The target is the transcription antitermination factor NusB from Nocardiopsaceae: MASSRRKARIRAVEVLYEAEARDTSVAEVLERRRQQPEPPINEFTRRLAAHIDENRDRVDAVIAEYAVGWTLERMPIVDRNVLRMGVYELLWDDDIPDGVAVAEAVAVVRELSSNEAPTFVNGLLSRILEQKSSLAN

The starting design is a 93-residue minibinder: MSELRKALIEFYKVAAEMNKALFKEGHSFGVKPLAEKAPELDLEELLEAAITIFELMIEALKDEKYKKKVSPELFEKFERVFEKVKKAVKEEE

Predicted complex (target, then binder):
């Protein structure tokens, strides 16, 4: 059974994925989903997606530094957007415990992507976690 | 200290042993900072992370490469501490 926050994180990644796949803004995706008859996106999802997008450049720089042998452009769209969420929560969301940020990102990518994705996401985020004090200061 | 927090502290100690057996020490699923802060963190957050970590480690053990890194004794201990967490959750209902 997935918690409400797990479901909200999945929805945030879906928003980021849709924006990138359709070559539109996160704000536009959020507005379109707000206008649909389906249940509205909750506030946690909206804030998470918006904050990740607002910090895209510095989040991507950290991913690129730690993704040895891979570029962001070579990653599946789902995988890089889960990584963006994980890096944002680890480094720039003081309300999320570090262990939760890593565990949630791995669980989300396990649900949404290939069998190999959890191992990749876990390895990268764990290396970032080890260096967090130097990265987030 | 509640029975649930006691069970979660025990769970995270064993999860750290599992992490060391399966992966490099301190490098997987955020176990180390969770184990270090288990006496202090919010119980709901600890519980959600524990369920996630248990599921991820059980899934990893379906791969024979990882399964053979964990002794039968450690695996039984890991299952037992998670059962204690589940029992403690039910008793608070």
């Amino acid at each position: 059974m997935a918690s409400s926050r797990r479901k909200a994180r999945i929805r945030a990644v879906e928003v980021l994925y849709e924006a990138e796949a359709r070559d539109t803004s996160v704000a536009e995706v959020l507005e379109r989903r707000r206008q649909q008859p389906e249940p509205p996106i909750n506030e946690f999802t909206r804030r998470l997606a918006a904050h990740i997008d607002e910090n895209r450049d510095r989040v991507d720089a950290v991913i690129a530094e730690y993704a040895v042998g891979w570029t962001l452009e070579r990653m599946p769209i789902v995988d890089r957007n889960v990584l963006r969420m994980g890096v944002y929560e680890l480094l720039w969301d003081d309300d999320i415990p570090d262990g939760v940020a890593v565990a949630e990102a791995v669980a989300v990518v396990r649900e949404l992507s290939s069998n190999e994705a959890p191992t990749f996401v876990n390895g990268l985020l764990s290396r970032i976690l080890e260096q967090k004090s130097s990265l987030a200061n | 200290m509640s029975e649930l927090r006691k069970a979660l502290i025990e769970f995270y100690k064993v999860a750290a042993e599992m992490n060391k057996a399966l992966f490099k020490e301190g490098h997987s699923f955020g176990v180390k900072p969770l184990a270090e802060k288990a006496p202090e963190l919010d119980l709901e957050e600890l519980l959600e992370a524990a369920i996630t970590i248990f599921e991820l480690m059980i899934e990893a053990l379906k791969d024979e490469k990882y399964k053979k890194k964990v002794s039968p004794e450690l695996f039984e201990k890991f299952e037992r501490v998670f059962e204690k967490v589940k029992k403690a959750v039910k008793e608070e209902e």

The binder's second and third helices meet a mostly helical site. Target residues P97, G99, A103, V106 and L129 offer nonpolar surface, while R6, R110, N122, S126 and E130 offer polar partners. All structures and binding effects here are a model's plausible estimates, and none is measured. Mutations always refer to the binder.

## Mutant 1

Binder H27 hydrogen-bonds through the backbone to target S126 and touches E130, while P33 rests on target D98 and L129. What does H27D/P33F do?

Result: Computed binding goes up sharply, and this becomes the running best. D27 makes a backbone bond with S126 and touches L129, and F33 covers target P97, D98, G99 and L129. Binder G26 and K32 gain bonds to E130, and I53 reaches A103. The ring probably buries more surface, though either mutation could be responsible.

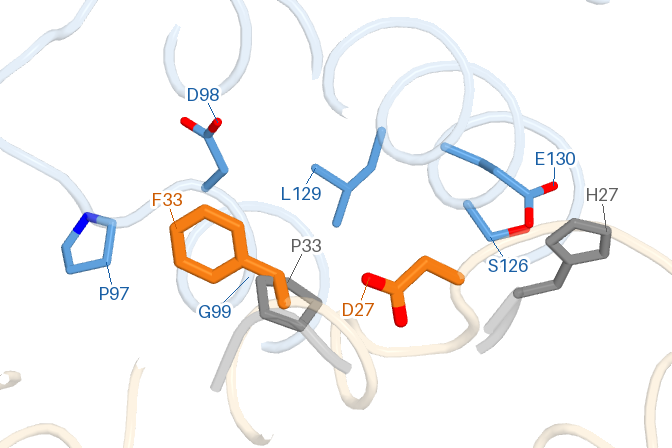
H27D/P33F near P97, G99, S126 and L129, with old side chains gray, new ones orange and target residues blue. The close-ups each come from a single predicted structure, whose polar contacts are dashed; only those that persist from model to model count as bonds in the text.

## Mutant 2

Binder L56 lies against target V106 and R110, and A60 has no lasting contact. How does L56M/A60T fare?

Result: It underperforms badly in silico. M56 trades R110 for P118, and T60 finds no steady partner. Bonds to target S126, N122 and E130 disappear, suggesting that the second helix is disturbed.

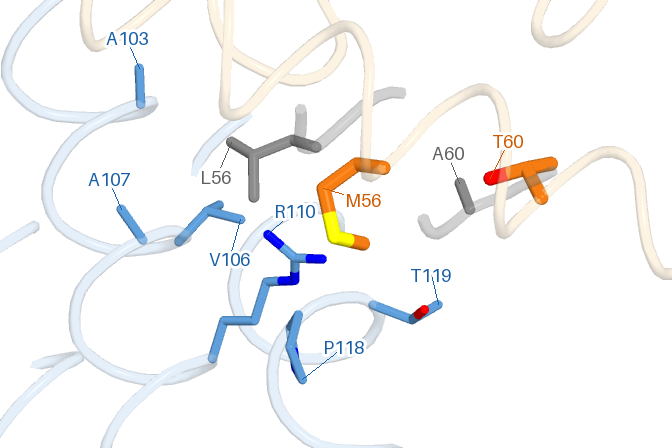
L56M/A60T near V106, R110 and P118.

## Mutant 3

Binder F29 packs against target V106 and N122, with a backbone bond to the latter. K37 has no steady partner. What about F29N/K37E?

Result: The predicted effect is strongly negative, with no reliable pose. Losing the ring may matter, but the charge reversal clouds the comparison.

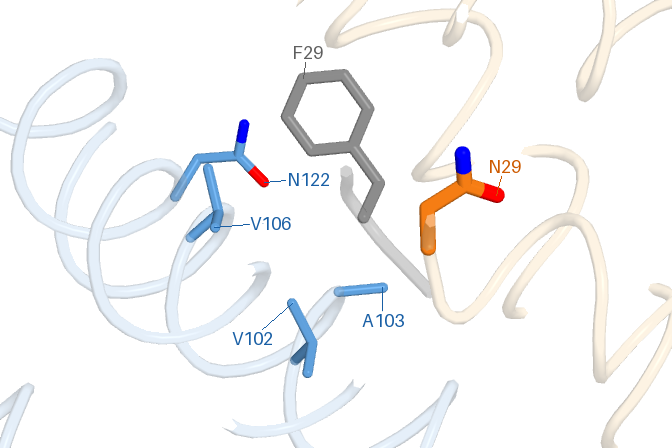
F29N, overlaid on the earlier pose, near V106 and N122.

## Mutant 4

Binder G26 forms a backbone hydrogen bond to target E130. What happens with G26E?

Result: The modelled interface deteriorates greatly. That bond survives, but the binder's K32–E130 salt bridge and D27–S126 bond do not. Glycine may permit a backbone shape that other residues resist.

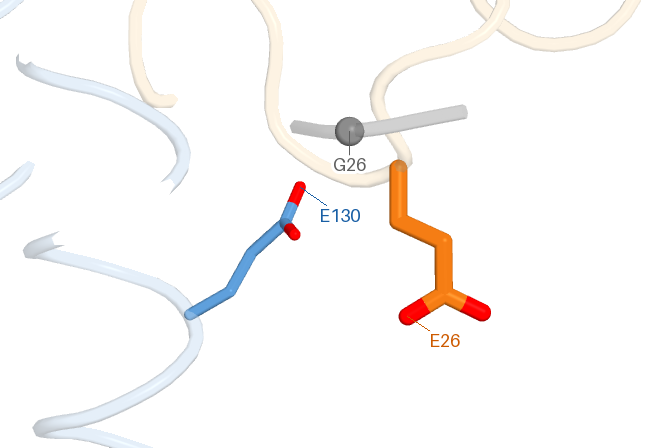
G26E near E130, with the old binder overlaid on the new pose.

## Mutant 5

Binder F33 covers target P97–G99 and L129, and L56 touches V106 and R110. What does F33K/L56V bring?

Result: It is predicted to be very damaging, and the binder cannot be placed confidently. A charge replaces a ring and a leucine is shortened, so both patches may lose packing.

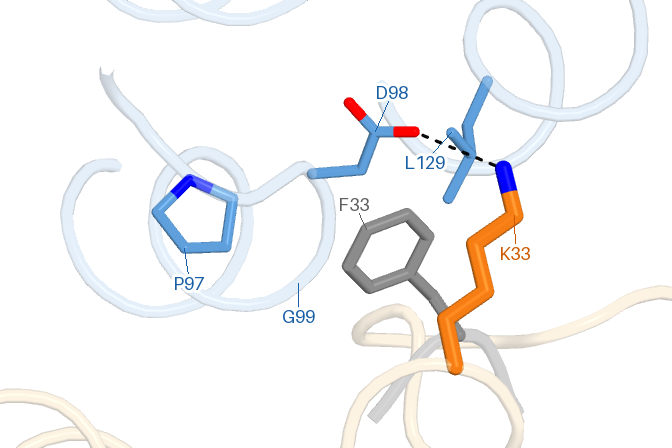
F33K near P97, D98, G99 and L129.

## Mutant 6

Binder T52 hydrogen-bonds to target R6 and touches A103, while E55 forms a salt bridge with R110. How does T52V/E55Q compare?

Result: Computed binding goes down steeply. V52 rests on A107, and Q55 only grazes R110. Removing both polar links to the arginines is the likely cost.

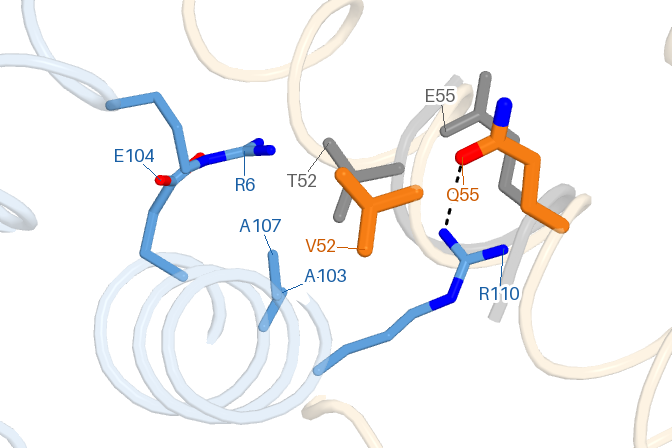
T52V/E55Q near R6, A107 and R110.

## Mutant 7

Binder F29 sits on target V106 and N122, and F33 on P97–G99 and L129. What follows from F29I/F33K?

Result: This mutant heavily underperforms in silico and has no trustworthy pose. With both rings gone, the second helix may lack an anchor.

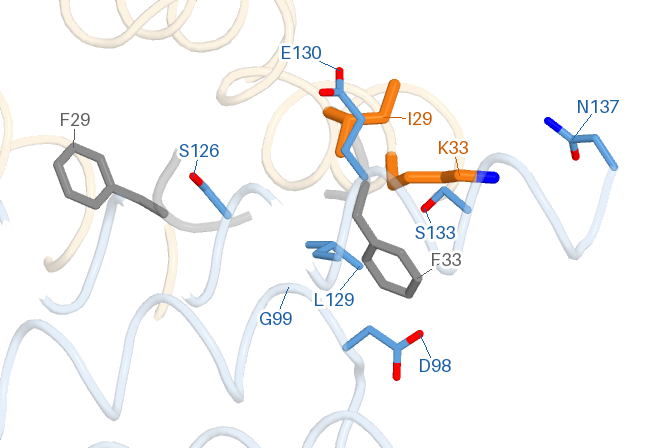
F29I/F33K, overlaid on the earlier pose, near D98, G99 and L129.

## Mutant 8

Binder G26 bonds to target E130, and L56 meets V106 and R110. Where does G26N/L56V lead?

Result: The predicted effect is severely negative, and no dependable pose emerges. Backbone strain at 26 or valine's shorter reach could explain it.

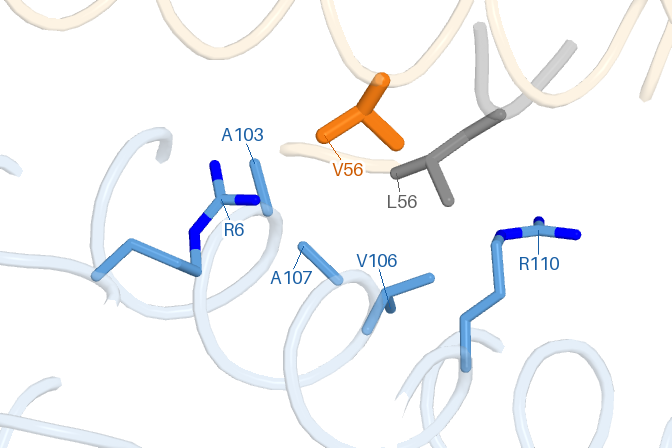
L56V near V106 and R110.

## Mutant 9

Binder E25 brushes target S126, R127 and E130, and E48 brushes S3. What does E25D/E48Q change?

Result: The modelled interface deteriorates markedly. Q48 settles against S3 and D25 skims E130, but binder G26, D27 and K32 lose their bonds to the target. Even peripheral mutations can apparently unsettle this network.

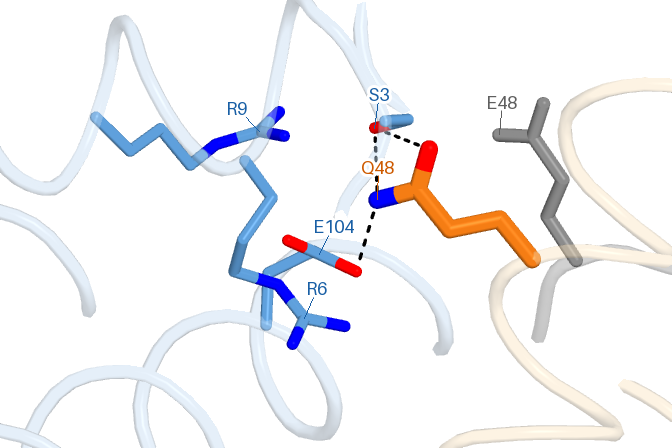
E48Q near S3, R6 and E104.

## Mutant 10

Binder L56 contacts target V106 and R110. What does L56M do alone?

Result: Computed binding goes down a long way. M56 touches R110 and P118 but leaves V106, and binder T52 and I53 lose A103. In this pose, the longer side chain seems to displace the third helix.

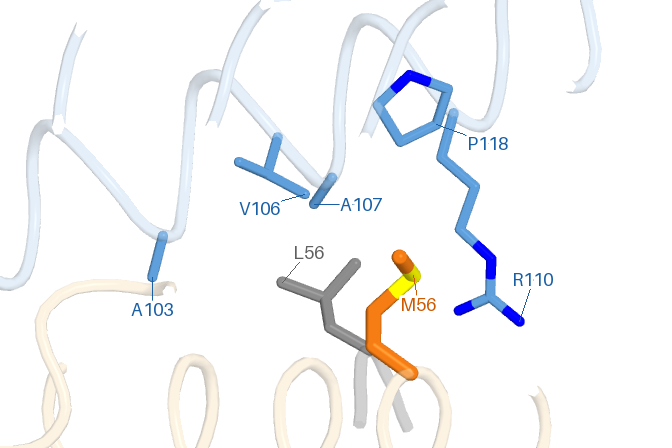
L56M near V106, R110 and P118.

## Mutant 11

Binder F33 spans target P97–G99 and L129, while E59 just reaches R110. How does F33A/E59P perform?

Result: The pair is predicted to be highly damaging. A33 scarcely meets the patch, and P59 has no stable contact. Lost packing is plausible, as is proline distorting the helix.

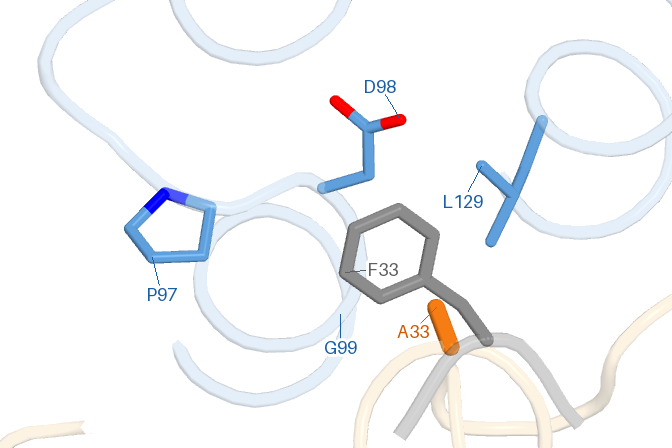
F33A near P97, D98, G99 and L129.

## Mutant 12

Binder F29 lies against target V106 and N122. What happens with F29N alone?

Result: It underperforms by a wide margin in silico, with no credible pose. The running best evidently depends on F29, probably for its nonpolar bulk.

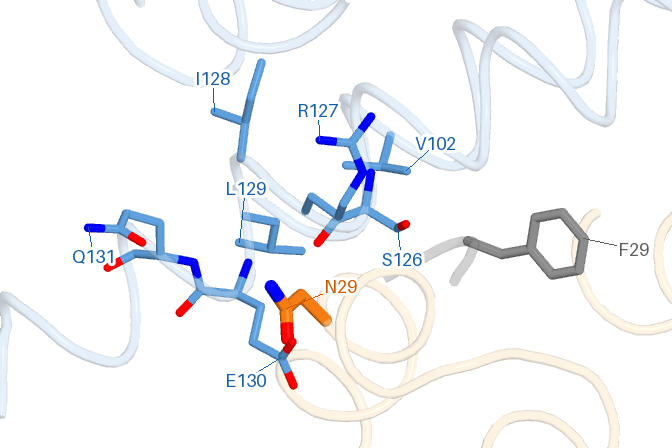
F29N, overlaid on the earlier pose, near S126, L129 and E130.

## Mutant 13

Binder N19 has no steady target contact, and F29 rests on V106 and N122. What about N19L/F29N?

Result: The modelled interface improves, giving a new running best in a shifted pose. N29 hydrogen-bonds to the backbone of target S126. Binder F23 reaches T119, and D27 gains N122 and G123 while leaving L129, though G26 loses its bond to E130.

Since F29N alone is predicted to be damaging, N19L makes the difference here. L19 only grazes N122, so it may act through the binder's own packing. N19L is not tested alone.

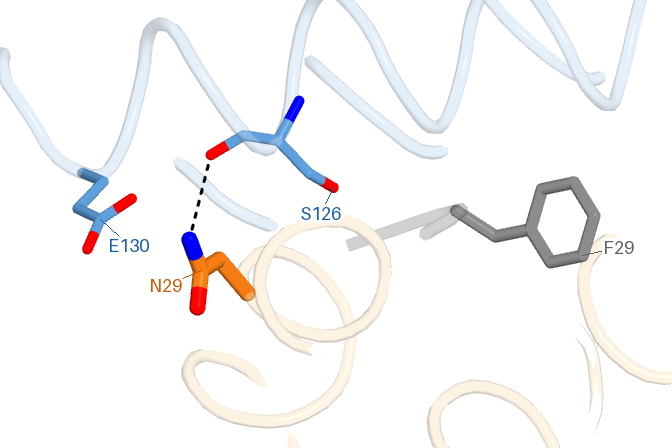
F29N near S126 and E130, with the old binder overlaid on the new pose.

## Mutant 14

Binder A60 still has no lasting target contact. What does A60T do to the new running best?

Result: Computed binding goes down drastically, and the pose becomes uncertain. Contacts do not explain this, although threonine generally suits helices less well than alanine.

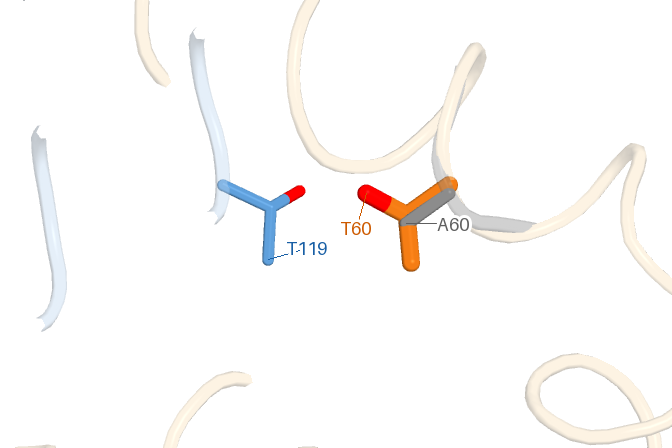
A60T, overlaid on the earlier pose, near T119.

## Mutant 15

Binder T52 now packs against target V106 and A107, and E59 against N115. How does T52Q/E59S fare?

Result: The predicted effect is strongly negative, leaving no reliable placement. Glutamine may crowd the helix face, or serine may fall short of N115.

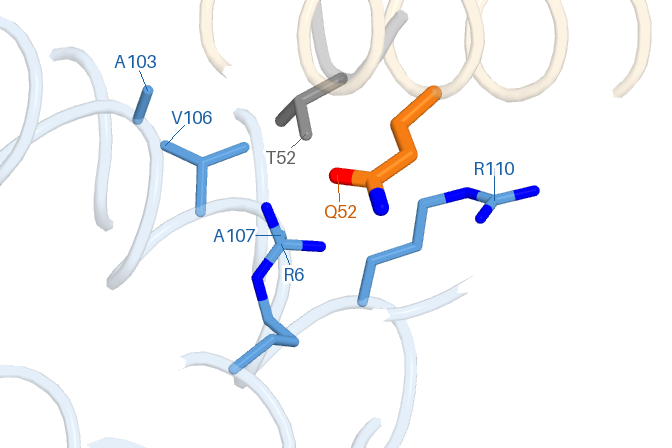
T52Q near V106, A107 and R110.

## Mutant 16

Binder L56 now faces target P118, T119 and N122. What does L56M do here?

Result: It outperforms in silico and becomes the running best. M56 keeps all three neighbors and adds V106. The mutation that lost V106 in the earlier pose gains it in this one, probably because the shift suits methionine's longer, flexible chain.

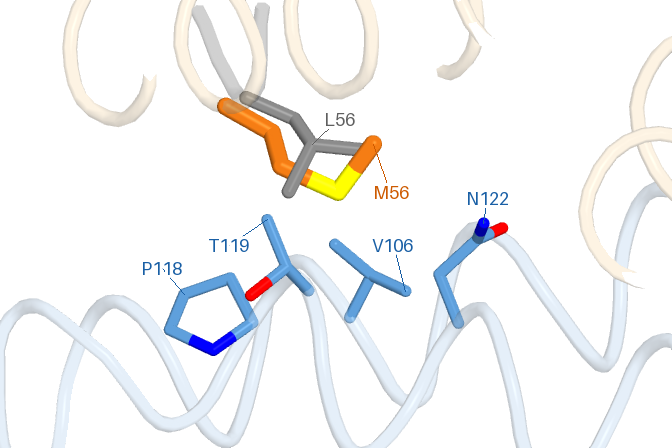
L56M near V106, P118, T119 and N122.

## Mutant 17

Binder F23 touches target T119. D27 makes backbone bonds to N122 and S126, touches G123 and forms a salt bridge with R127. What comes of F23Y/D27L?

Result: The modelled interface deteriorates severely, with no convincing pose. Leucine cannot form the salt bridge, a likely cause, though tyrosine's hydroxyl may also interfere.

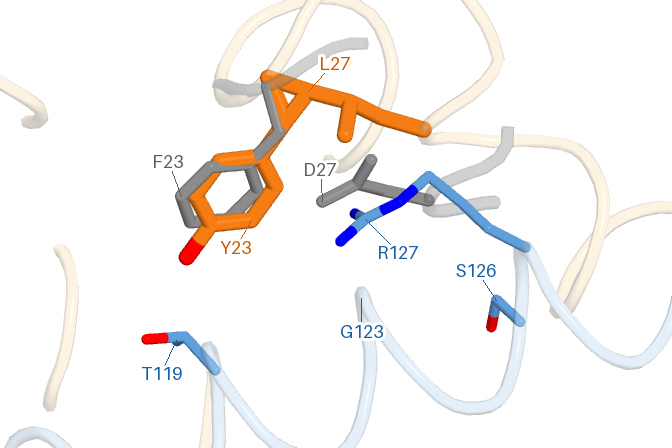
F23Y/D27L, overlaid on the earlier pose, near T119, S126 and R127.

## Mutant 18

Binder N29 and G30 both hydrogen-bond to target S126. What is the effect of N29I/G30L?

Result: It is predicted to be very damaging, and the binder's position is unresolved. Isoleucine lacks asparagine's polar group, and leucine may crowd the close approach that glycine allows.

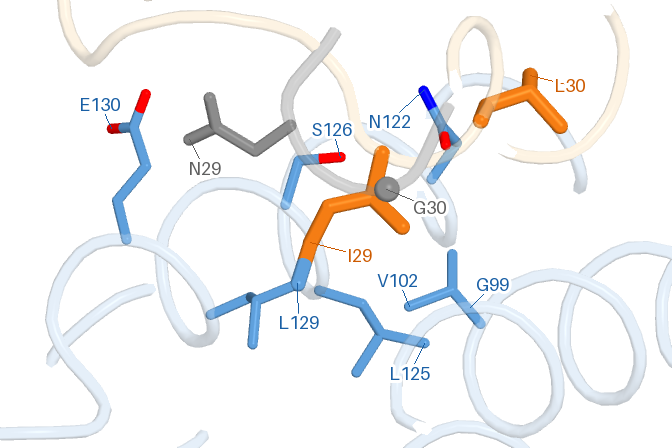
N29I/G30L near N122, S126 and L129.

## What the predictions favor

The best design is mutant 16, N19L/H27D/F29N/P33F/L56M, which far outperforms the start in silico and has a confidently modelled interface: MSELRKALIEFYKVAAEMLKALFKEGDSNGVKFLAEKAPELDLEELLEAAITIFEMMIEALKDEKYKKKVSPELFEKFERVFEKVKKAVKEEE

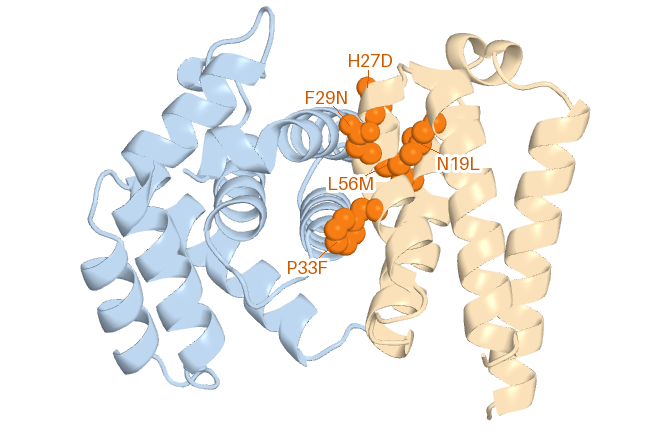
The final complex, with the target pale blue, the binder pale orange and side chains that differ from the start as orange spheres.

The predictions favor nonpolar packing supported by polar bonds. Binder F33 lays a ring over target P97–G99, flanked by L34 and L41. F23 meets T119, compact T52 fits against V106 and A107, and M56 reaches V106, P118, T119 and N122. Binder D27, N29 and G30 hydrogen-bond around target S126, and E59 bonds to N115. Acidic residues suit the target's arginines, with D27 pairing with R127, E48 with R6 and E55 with R110.

The predictions argue against replacing the glycine at 26 and putting threonine at 60. Paired mutations also suggest avoiding lysine or alanine at 33, bulk at 30, valine at 56 and loss of charge at 27 or 55. Context matters too: N29 is favored only alongside L19, and M56 only in the shifted pose that accompanies that pair.